Biochemist: The target is a carrier domain-containing protein from Planctomycetota, possibly just one domain of it: MTPSIADAVTTTIRSVLRDTGRDGREITPASVLAADIGLDSLDLAQTIVLLERSLGIDPFRSAPTTGSRPPLRTVSDLIAIYTSALNDSLDHS

The starting binder is a nanobody, numbered sequentially along its chain: QVQLQESGGGLVQAGGSLRLSCAASGSSISDYVMGWYRQAPGKLRELVAAISDTGRTLYADSVKGRFTISRDNAKNTVYLQMNSLKAEDTAVYYCNAMLIDGNGVDSYWGQGTQVTVSS

Structure prediction before any mutation:
């Protein structure tokens, strides 16, 4: 069984929280990263780096030349960003 | 749009010290999480150190106590002071600027600077 992107995201956030004694917080797709979980910008940067290691993809490596950034407020937003990046990687492999 | 240029890399003896600089242009880095990452041949890029817009820092376990990240927003520059260098610190070091908010993520990378630690 291949672990889902949702599982990888949740596990990674729990790891970040555990390293700072904040484990045990509720994490659902609807959870707001800052307000509900309490991840600050440094916590999120760490989460992104750890996901890159675990998933082998970096959806944020290239700066956009035009257009909008994908939203990143909730756990589901983070899952969607990595799911889209993984699908693009598989299509080009 | 942020452009990043690393400097200060080079060859240094084990036990020595080196200071990397990352000069930013195009926009102020005041609201960005700034970070140093490194990549050795055949390995994935790894976090070395990061510093938030409020000054909170994070270090990889392998560098804690030896490396110090700092920022000078007035000079639009981030530094990595590397002391007690070891052969395993040999890598290309990259500066990263990451803006994370409710509207998404912007991430910018420098071109890297080589650090080589000889024994």
């Amino acid at each position: 069984m291949t672990p889902s992107i949702a599982d990888a995201v949740t596990t990674t956030i729990r790891s970040v929280l555990r390293d700072t004694g904040r484990d045990g917080r509720e994490i659902t797709p609807a959870s707001v990263l800052a307000a509900d979980i309490g991840l600050d910008s440094l916590d999120l940067a760490q989460t992104i780096v750890l996901l890159e290691r675990s998933l082998g993809i970096d959806p944020f490596r290239s700066a956009p030349t035009t257009g909008s950034r994908p939203p990143l407020r909730t756990v589901s937003d983070l899952i969607a960003i990595y799911t889209s990046a993984l699908n693009d990687s598989l299509d080009h492999s | 749009q942020v452009q990043l240029q690393e400097s200060g890399g080079g060859l240094v003896q084990a036990g020595g010290s080196l200071r990397l600089s990352c000069a930013a242009s195009g926009s102020s880095i005041s609201d960005y999480v700034m970070g140093w990452y490194r990549q050795a041949p055949g390995k994935l890029r790894e976090l070395v150190a990061a510093i938030s817009d409020t000054g909170r820092t994070l270090y990889a376990d392998s560098v804690k106590g030896r490396f110090t990240i700092s920022r000078d927003n007035a000079k639009n520059t981030v530094y990595l002071q590397m002391n007690s260098l070891k052969a395993e610190d040999t890598a290309v070091y990259y500066c990263n600027a990451m803006l994370i908010d409710g509207n998404g993520v912007d991430s910018y990378w420098g071109q890297g600077t080589q650090v080589t630690v000889s024994s």

Structural biologist: Every structure and outcome here comes from computational prediction, not from an assay.

Biochemist: The first design changes the binder's CDR2: A to Y at position 50 and D to A at position 53. The old residues graze target L42 and S41, respectively. What is the impact on binding?

Structural biologist: Predicted strength is essentially unaffected, so the starting design remains our reference, the best so far. Y50 rests on target L42 and A45, A53 makes no lasting contact, and binder R45 gains salt bridges to target E52 and D58. The added contacts bring no net benefit.

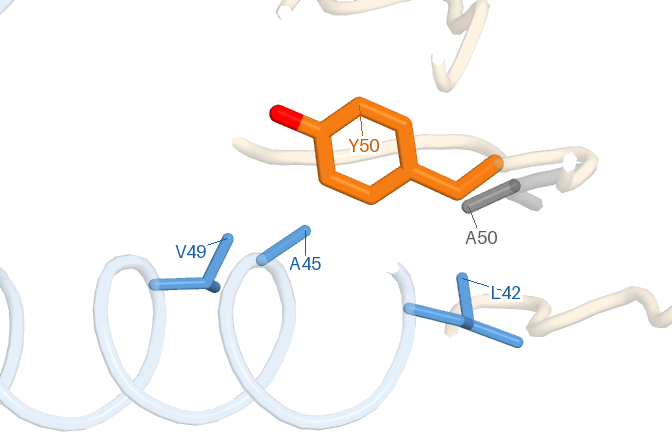
A to Y at position 50 near target L42, A45 and V49, with the old side chain gray, the new one orange and target residues blue. These views use one predicted model apiece and draw its polar contacts as dashes; the text follows the consensus of the predictions, so the two can differ.

Biochemist: In CDR3, take D to Y at position 101 and Y to R at position 108. D101 forms a salt bridge with target R69; Y108 has no steady partner. Should I expect binding to change?

Structural biologist: Expect it to stay intact; the reference stands. Y101 lies against target R69 and R108 brushes target S62. Binder D106 also loses its salt bridge to R69, so those charge pairs seem dispensable.

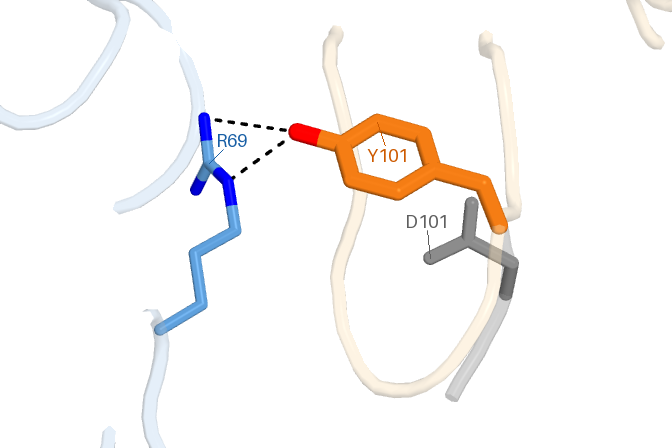
D to Y at position 101 beside target R69, with the old binder laid onto the new pose.

Biochemist: Consider D to Y at position 53, D to E at 101, N to H at 103 and V to G at 105. Besides the aspartates' contacts, N103 skims the target's R69–L72 loop and V105 sits against target F60 and L72. Stronger or weaker?

Structural biologist: Predicted weaker, with no reliable binding pose. Glycine may strip a hydrophobic contact from target F60 and loosen CDR3, but the changes can't be separated.

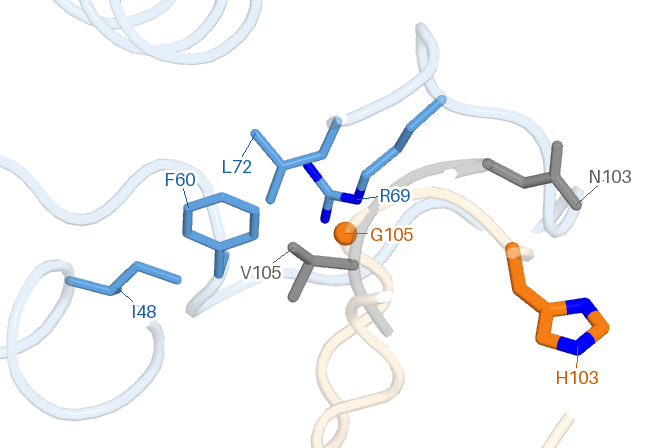
V to G at position 105 and N to H at 103, with target F60, R69 and L72.

Biochemist: Do R to G at position 56, M to F at 98, N to G at 103 and V to P at 105 damage the interface? Binder R56 pairs with target D40 and D43, and M98 lies on target A45 and I48.

Structural biologist: Yes, predicted binding suffers, and the binder can't be placed confidently. Losing arginine's positive charge beside those aspartates is one plausible cause, and a rigid ring against the target helix is another.

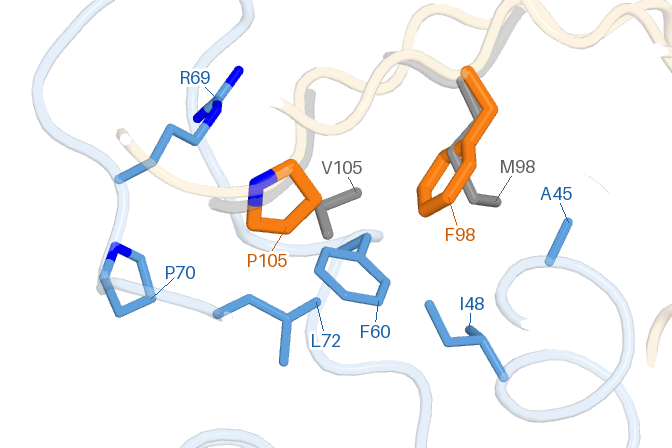
V to P at position 105 and M to F at 98, with target A45, I48 and F60.

Biochemist: What is the impact of I to L at position 100 and D to P at 106? I100 contacts target L44 and A45, while D106 pairs with target R69.

Structural biologist: Modelled binding strength decreases. L100 meets target S41 and L44, P106 has no lasting contact, and binder D101 loses R69 too. Since those salt bridges were expendable earlier, I suspect leucine's shape or proline's constraint on the backbone.

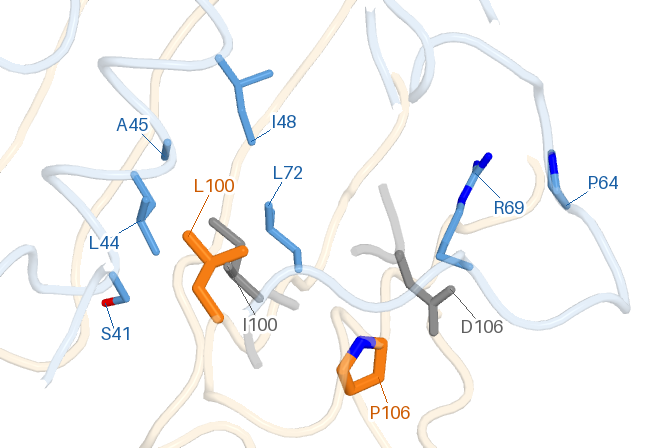
I to L at position 100 and D to P at 106, with target S41, L44, A45 and R69.

Biochemist: Should I expect I to P at position 51 and L to T at 99 to leave binding intact? The old residues only graze target L42 and R69, respectively.

Structural biologist: No, expect a change for the worse. Neither replacement keeps a steady contact, and binder R56 comes off target L42. Proline may distort the strand leading into CDR2, though that is an inference.

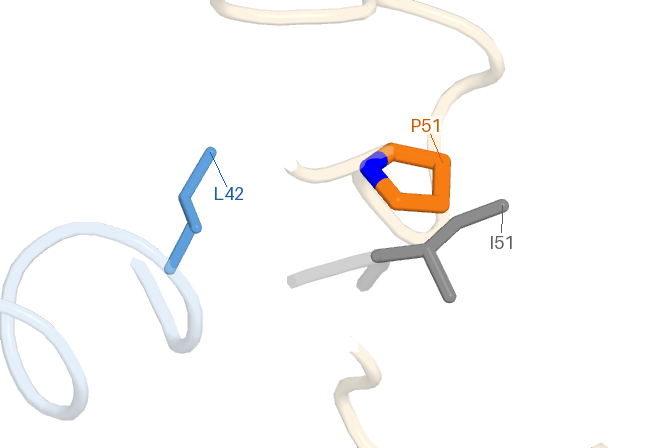
I to P at position 51 near target L42.

Biochemist: Is a design with G to F at position 104 and Y to M at 108 stronger or weaker? G104 skims the target's R69–L72 loop, and Y108 has no regular partner.

Structural biologist: Neither; it is predicted about on par, so the reference stays. F104 leans on target R69 while binder D101 loses its salt bridge there, and M108 remains unengaged. That part of the target seems to tolerate different partners.

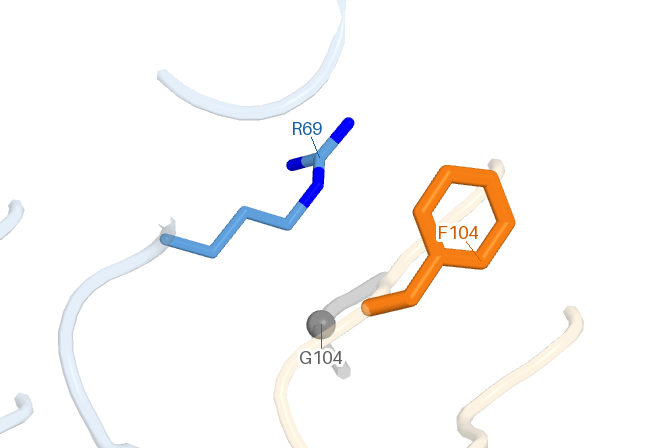
G to F at position 104 beside target R69, with the old binder laid onto the new pose.

Biochemist: Do D to N at position 31, I to A at 51, V to A at 105 and S to H at 107 damage the interface? D31, in CDR1, has no steady contact, I51 grazes target L42, and V105 and S107 both lie on target F60.

Structural biologist: No, they likely benefit binding, and this becomes the reference. N31 and A51 remain peripheral, and A105 still meets F60. H107 lies against target D58 and F60, hydrogen bonds to D58 and forms a backbone-to-backbone hydrogen bond with F60. Binder W109 also reaches target V49. Histidine's polar ring plausibly suits this acidic and aromatic patch, but its contribution isn't isolated.

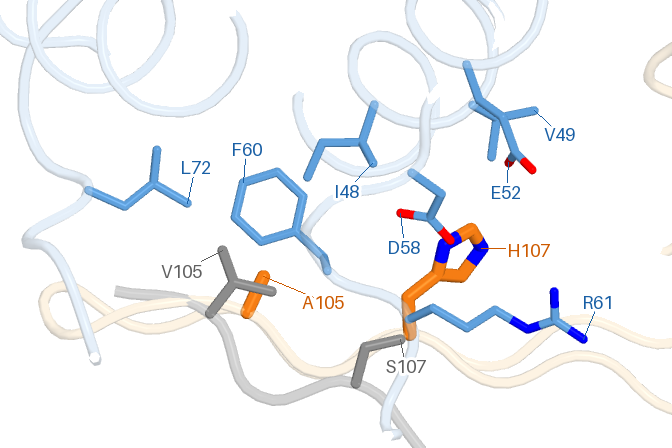
S to H at position 107 and V to A at 105, with target D58, F60 and L72.

Biochemist: What is the impact of D to L at position 101, A to D at 105, H to L at 107 and Y to T at 108? In this reference, D101 just brushes target L72, A105 and H107 hold target F60, and Y108 is unengaged.

Structural biologist: Predicted strength decreases sharply, and no dependable pose emerges. Leucine's side chain can't hydrogen bond to target D58, and aspartate would put a charge against F60; either could contribute.

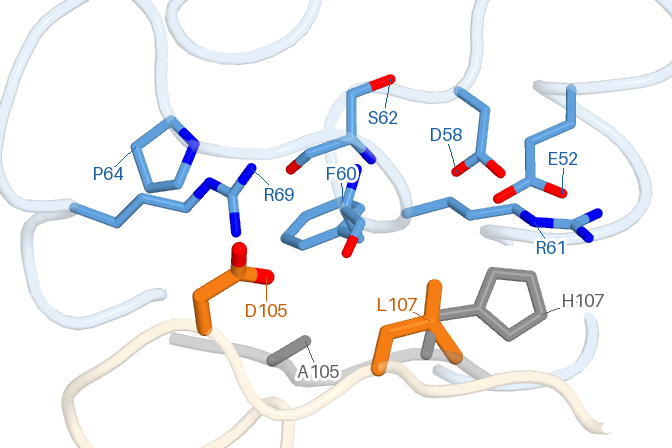
H to L at position 107 and A to D at 105, with target D58 and F60.

Biochemist: Should I expect a change from M to G at position 98, D to N at 101, N to Y at 103 and H to D at 107? M98 covers target A45 and I48, D101 and N103 skim the R69–L72 loop, and H107 bonds to target D58.

Structural biologist: Yes, expect much worse binding, with the pose uncertain. Glycine would leave that hydrophobic patch uncovered, and D107 could repel target D58.

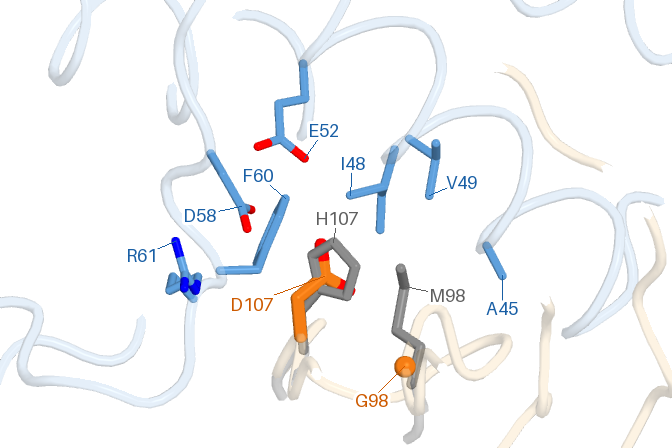
H to D at position 107 and M to G at 98, laid onto the earlier pose, with target A45, I48, D58 and F60.

Biochemist: Take S to Y at position 52, T to V at 57, I to R at 100 and G to L at 104. S52 and T57 graze target L42, I100 sits on target S41, L44 and A45, and G104 skims target P70 and L72. Stronger or weaker?

Structural biologist: Far weaker in the prediction, which finds no convincing pose. Arginine seems ill suited to that largely nonpolar spot, although the other changes may matter too.

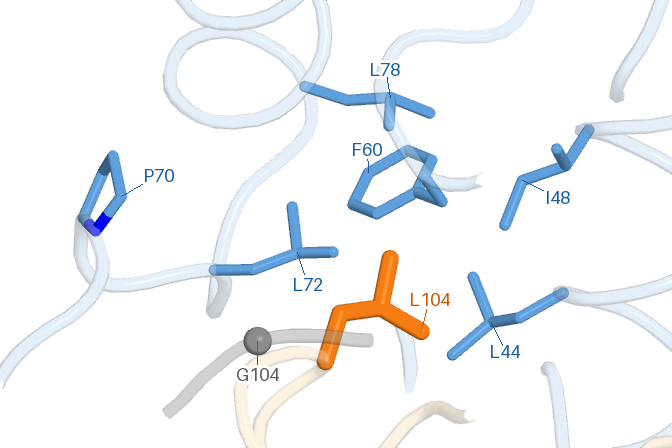
G to L at position 104, with target F60, P70 and L72.

Biochemist: Do S to L at position 52 and L to Y at 58 damage the interface? Here S52 lightly touches target S41 and L42, and binder L58 target L42 and Q46.

Structural biologist: Yes, predicted binding suffers badly. Both replacements press on L42, and Y58 on Q46, but binder V33 loses target A45, W109 loses target V49, and H107 loses its hydrogen bond to target D58. Added bulk in CDR2 may lever the rest of the binder away.

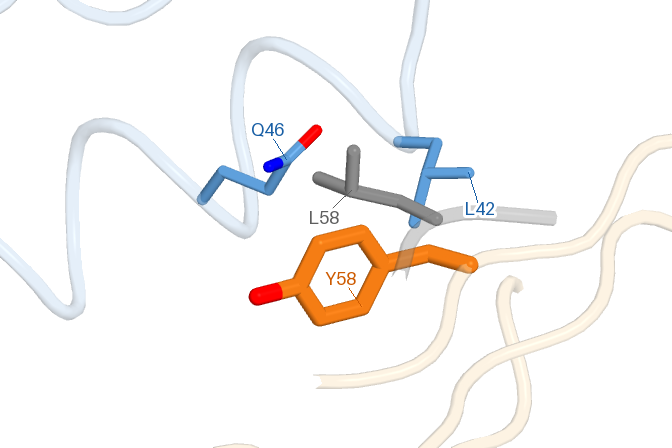
L to Y at position 58, with target L42 and Q46.

Biochemist: What is the impact of S to T at position 52 and G to L at 102? S52 grazes target S41 and L42; G102 shares a backbone hydrogen bond with target L72.

Structural biologist: Computed strength decreases. T52 keeps the light contacts, L102 trades the hydrogen bond for contact with target R73, and binder R45 approaches the like-charged target R61. A large hydrophobic side chain may fit this turn poorly.

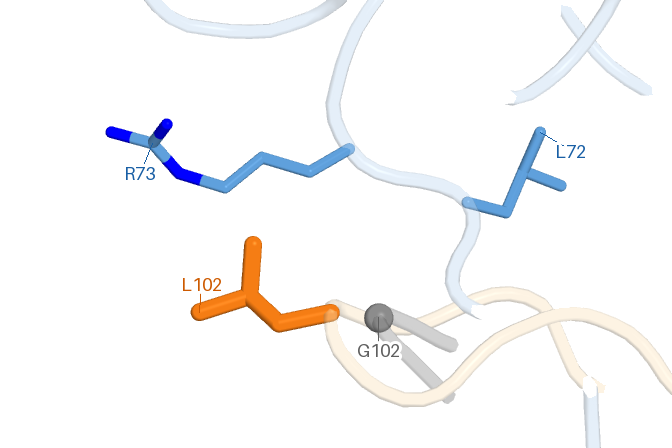
G to L at position 102, with target L72 and R73.

Biochemist: Should I expect M to I at position 98 and G to S at 102 to leave binding intact? M98 rests on target A45 and I48, and G102 bonds to the backbone of target L72.

Structural biologist: Expect a change for the better, making this the reference. I98 keeps both contacts, while S102 only brushes target P71 and L72, so that backbone bond looks unnecessary. The contacts don't explain the gain; perhaps the less flexible isoleucine fits the helix more snugly.

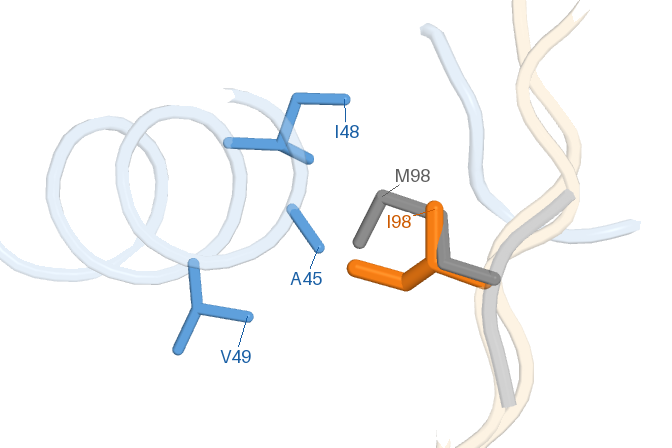
M to I at position 98, with target A45, I48 and V49.

Biochemist: Is N to M at position 96 with I to Y at 98 stronger or weaker? N96 grazes target V49, and I98 sits on target A45 and I48.

Structural biologist: Predicted much weaker. M96 has no steady contact. Y98 meets the same residues, but binder Y37 loses its hydrogen bond to target Q46, and H107 its backbone bond to target F60. The ring may be too big, consistent with the earlier design carrying F98.

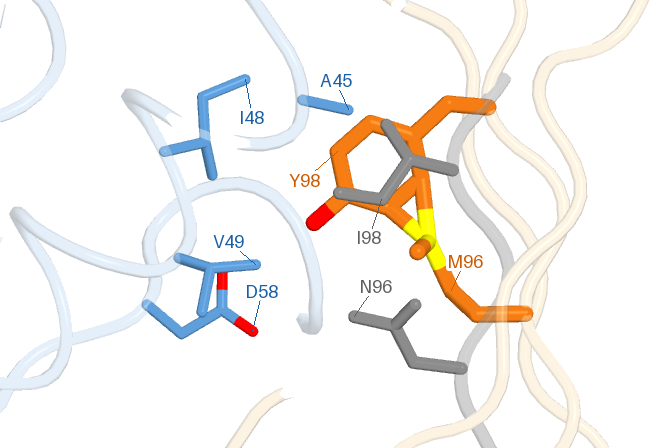
I to Y at position 98 and N to M at 96, with target A45, I48 and V49.

Biochemist: Do D to S at position 101 and S to P at 102 damage the interface? In this reference D101 forms a salt bridge with target R69, and S102 brushes target P71 and L72.

Structural biologist: No, they likely benefit binding, and we carry both into the reference. S101 has no lasting partner, P102 keeps the light contacts, and binder I100 loses target A45. Contacts can't account for the improvement, but proline may stiffen the CDR3 turn in a favorable shape.

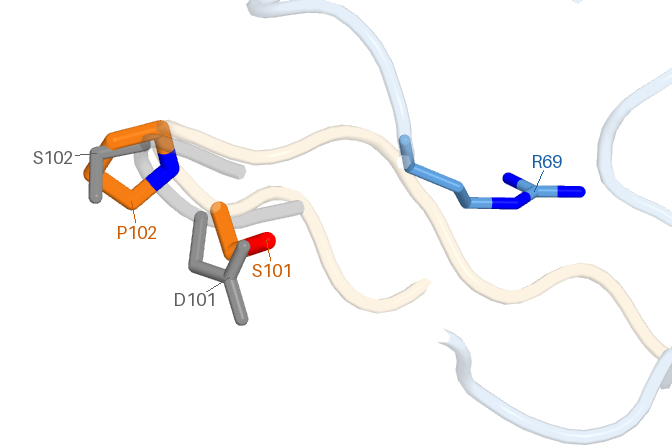
S to P at position 102 and D to S at 101, with target R69.

Biochemist: What is the impact of S to G at position 52, L to F at 58, N to S at 96 and P to I at 102? Binder L58 now lies on target Q46; the others graze target S41 and L42, V49, and P71 and L72, respectively.

Structural biologist: Predicted strength decreases greatly. F58 still meets Q46, G52 and I102 make only glancing contacts, and S96 none that lasts. Binder Y37 loses its bond to Q46, and both I98 and H107 leave target I48. An aromatic residue at 58 may again unseat the binder, though it never appears alone.

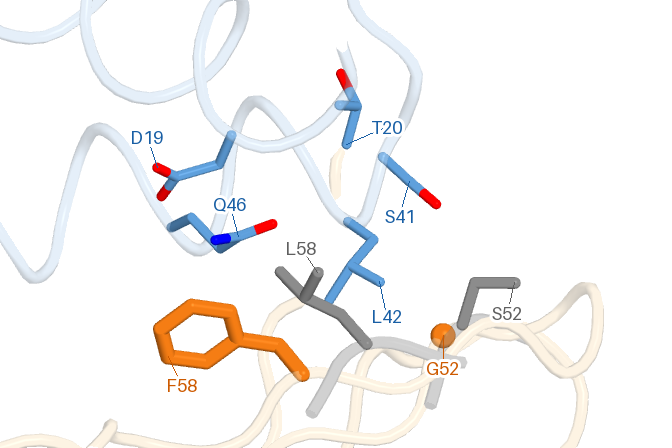
L to F at position 58 and S to G at 52, with target S41, L42 and Q46.

Biochemist: Should I expect a change from A to I at position 51, L to F at 58, I to G at 100 and H to S at 107? A51 grazes target L42, binder L58 meets target Q46, I100 target S41 and L44, and H107 target I48, D58 and F60.

Structural biologist: Yes, expect far worse binding, with no trustworthy pose. Positions 51 and 107 merely revert to their starting residues, but shrinking both 100 and 107 probably removes much of CDR3's grip.

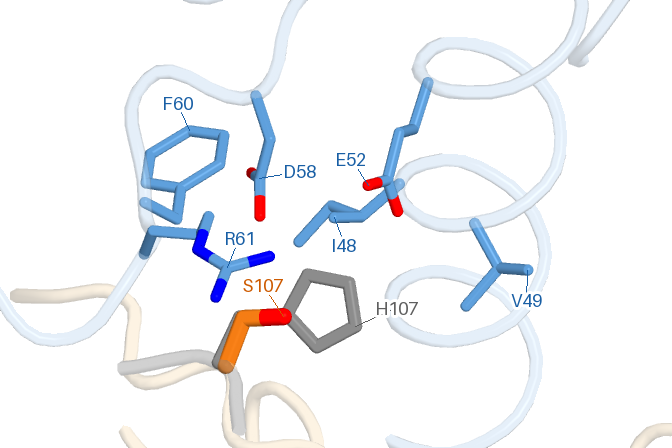
H to S at position 107, laid onto the earlier pose, with target I48, D58 and F60.

Biochemist: Is I to L at position 100 with P to M at 102 stronger or weaker? I100 rests on target S41 and L44, and P102 brushes target P71 and L72.

Structural biologist: Predicted far weaker, and the binder shifts. L100 spreads over target L33, A34, L39, D40, S41 and L44, with a backbone hydrogen bond to S41, and M102 reaches target A35. Meanwhile binder V33 loses target A45 and Y37 loses its bond to Q46. The new contacts apparently don't compensate for the displacement.

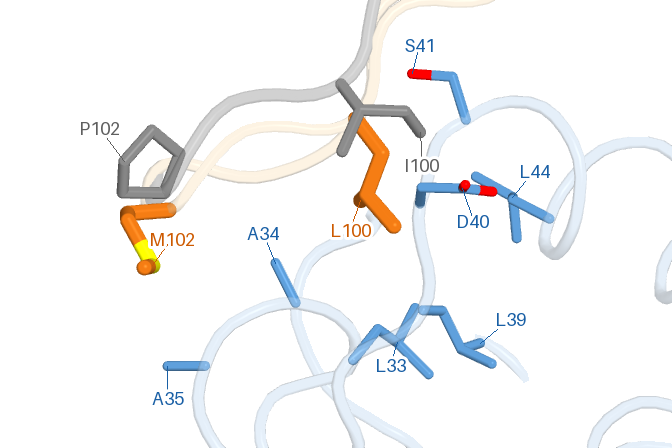
I to L at position 100 and P to M at 102, with target L33, A35, S41 and L44 and the old binder laid onto the new pose.

Biochemist: Which design is best overall?

Structural biologist: The reference carrying N31, A51, I98, S101, P102, A105 and H107. Its modelled interface is confident, and it is predicted to bind far better than the start: QVQLQESGGGLVQAGGSLRLSCAASGSSISNYVMGWYRQAPGKLRELVAAASDTGRTLYADSVKGRFTISRDNAKNTVYLQMNSLKAEDTAVYYCNAILISPNGADHYWGQGTQVTVSS

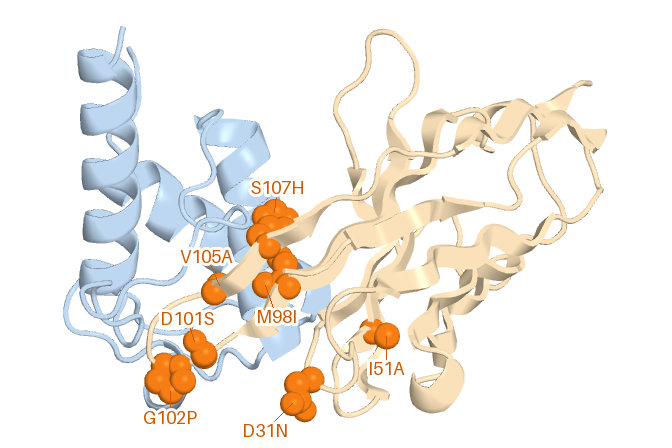
The final complex, with the target pale blue, the binder pale orange and side chains that differ from the start as orange spheres.

Biochemist: What does this target want from a binder?

Structural biologist: The predictions favor compact aliphatic side chains along the target's S41–V49 helical face: binder V33 on S41, L42 and A45, I98 on A45 and I48, I100 on S41 and L44, and L58 on Q46. Binder Y37 and W109 flank target V49 and hydrogen bond to target Q46 and E52, respectively. Binder R56 supplies positive charge for target D40 and D43. At target D58 and F60, the favored arrangement is a hydrogen-bonding ring, H107, with the small A105 alongside, while proline suits the turn at binder position 102. Salt bridges to target R69 appear optional.

Most changes come in groups, so the cautions are tentative. The predictions argue against aromatics at binder positions 58 and 98, large hydrophobics at 102, acids at 105 and 107, and replacing S52, I100 or H107. Above all, they disfavor gaining local contacts at the expense of the binder's seat on the helix.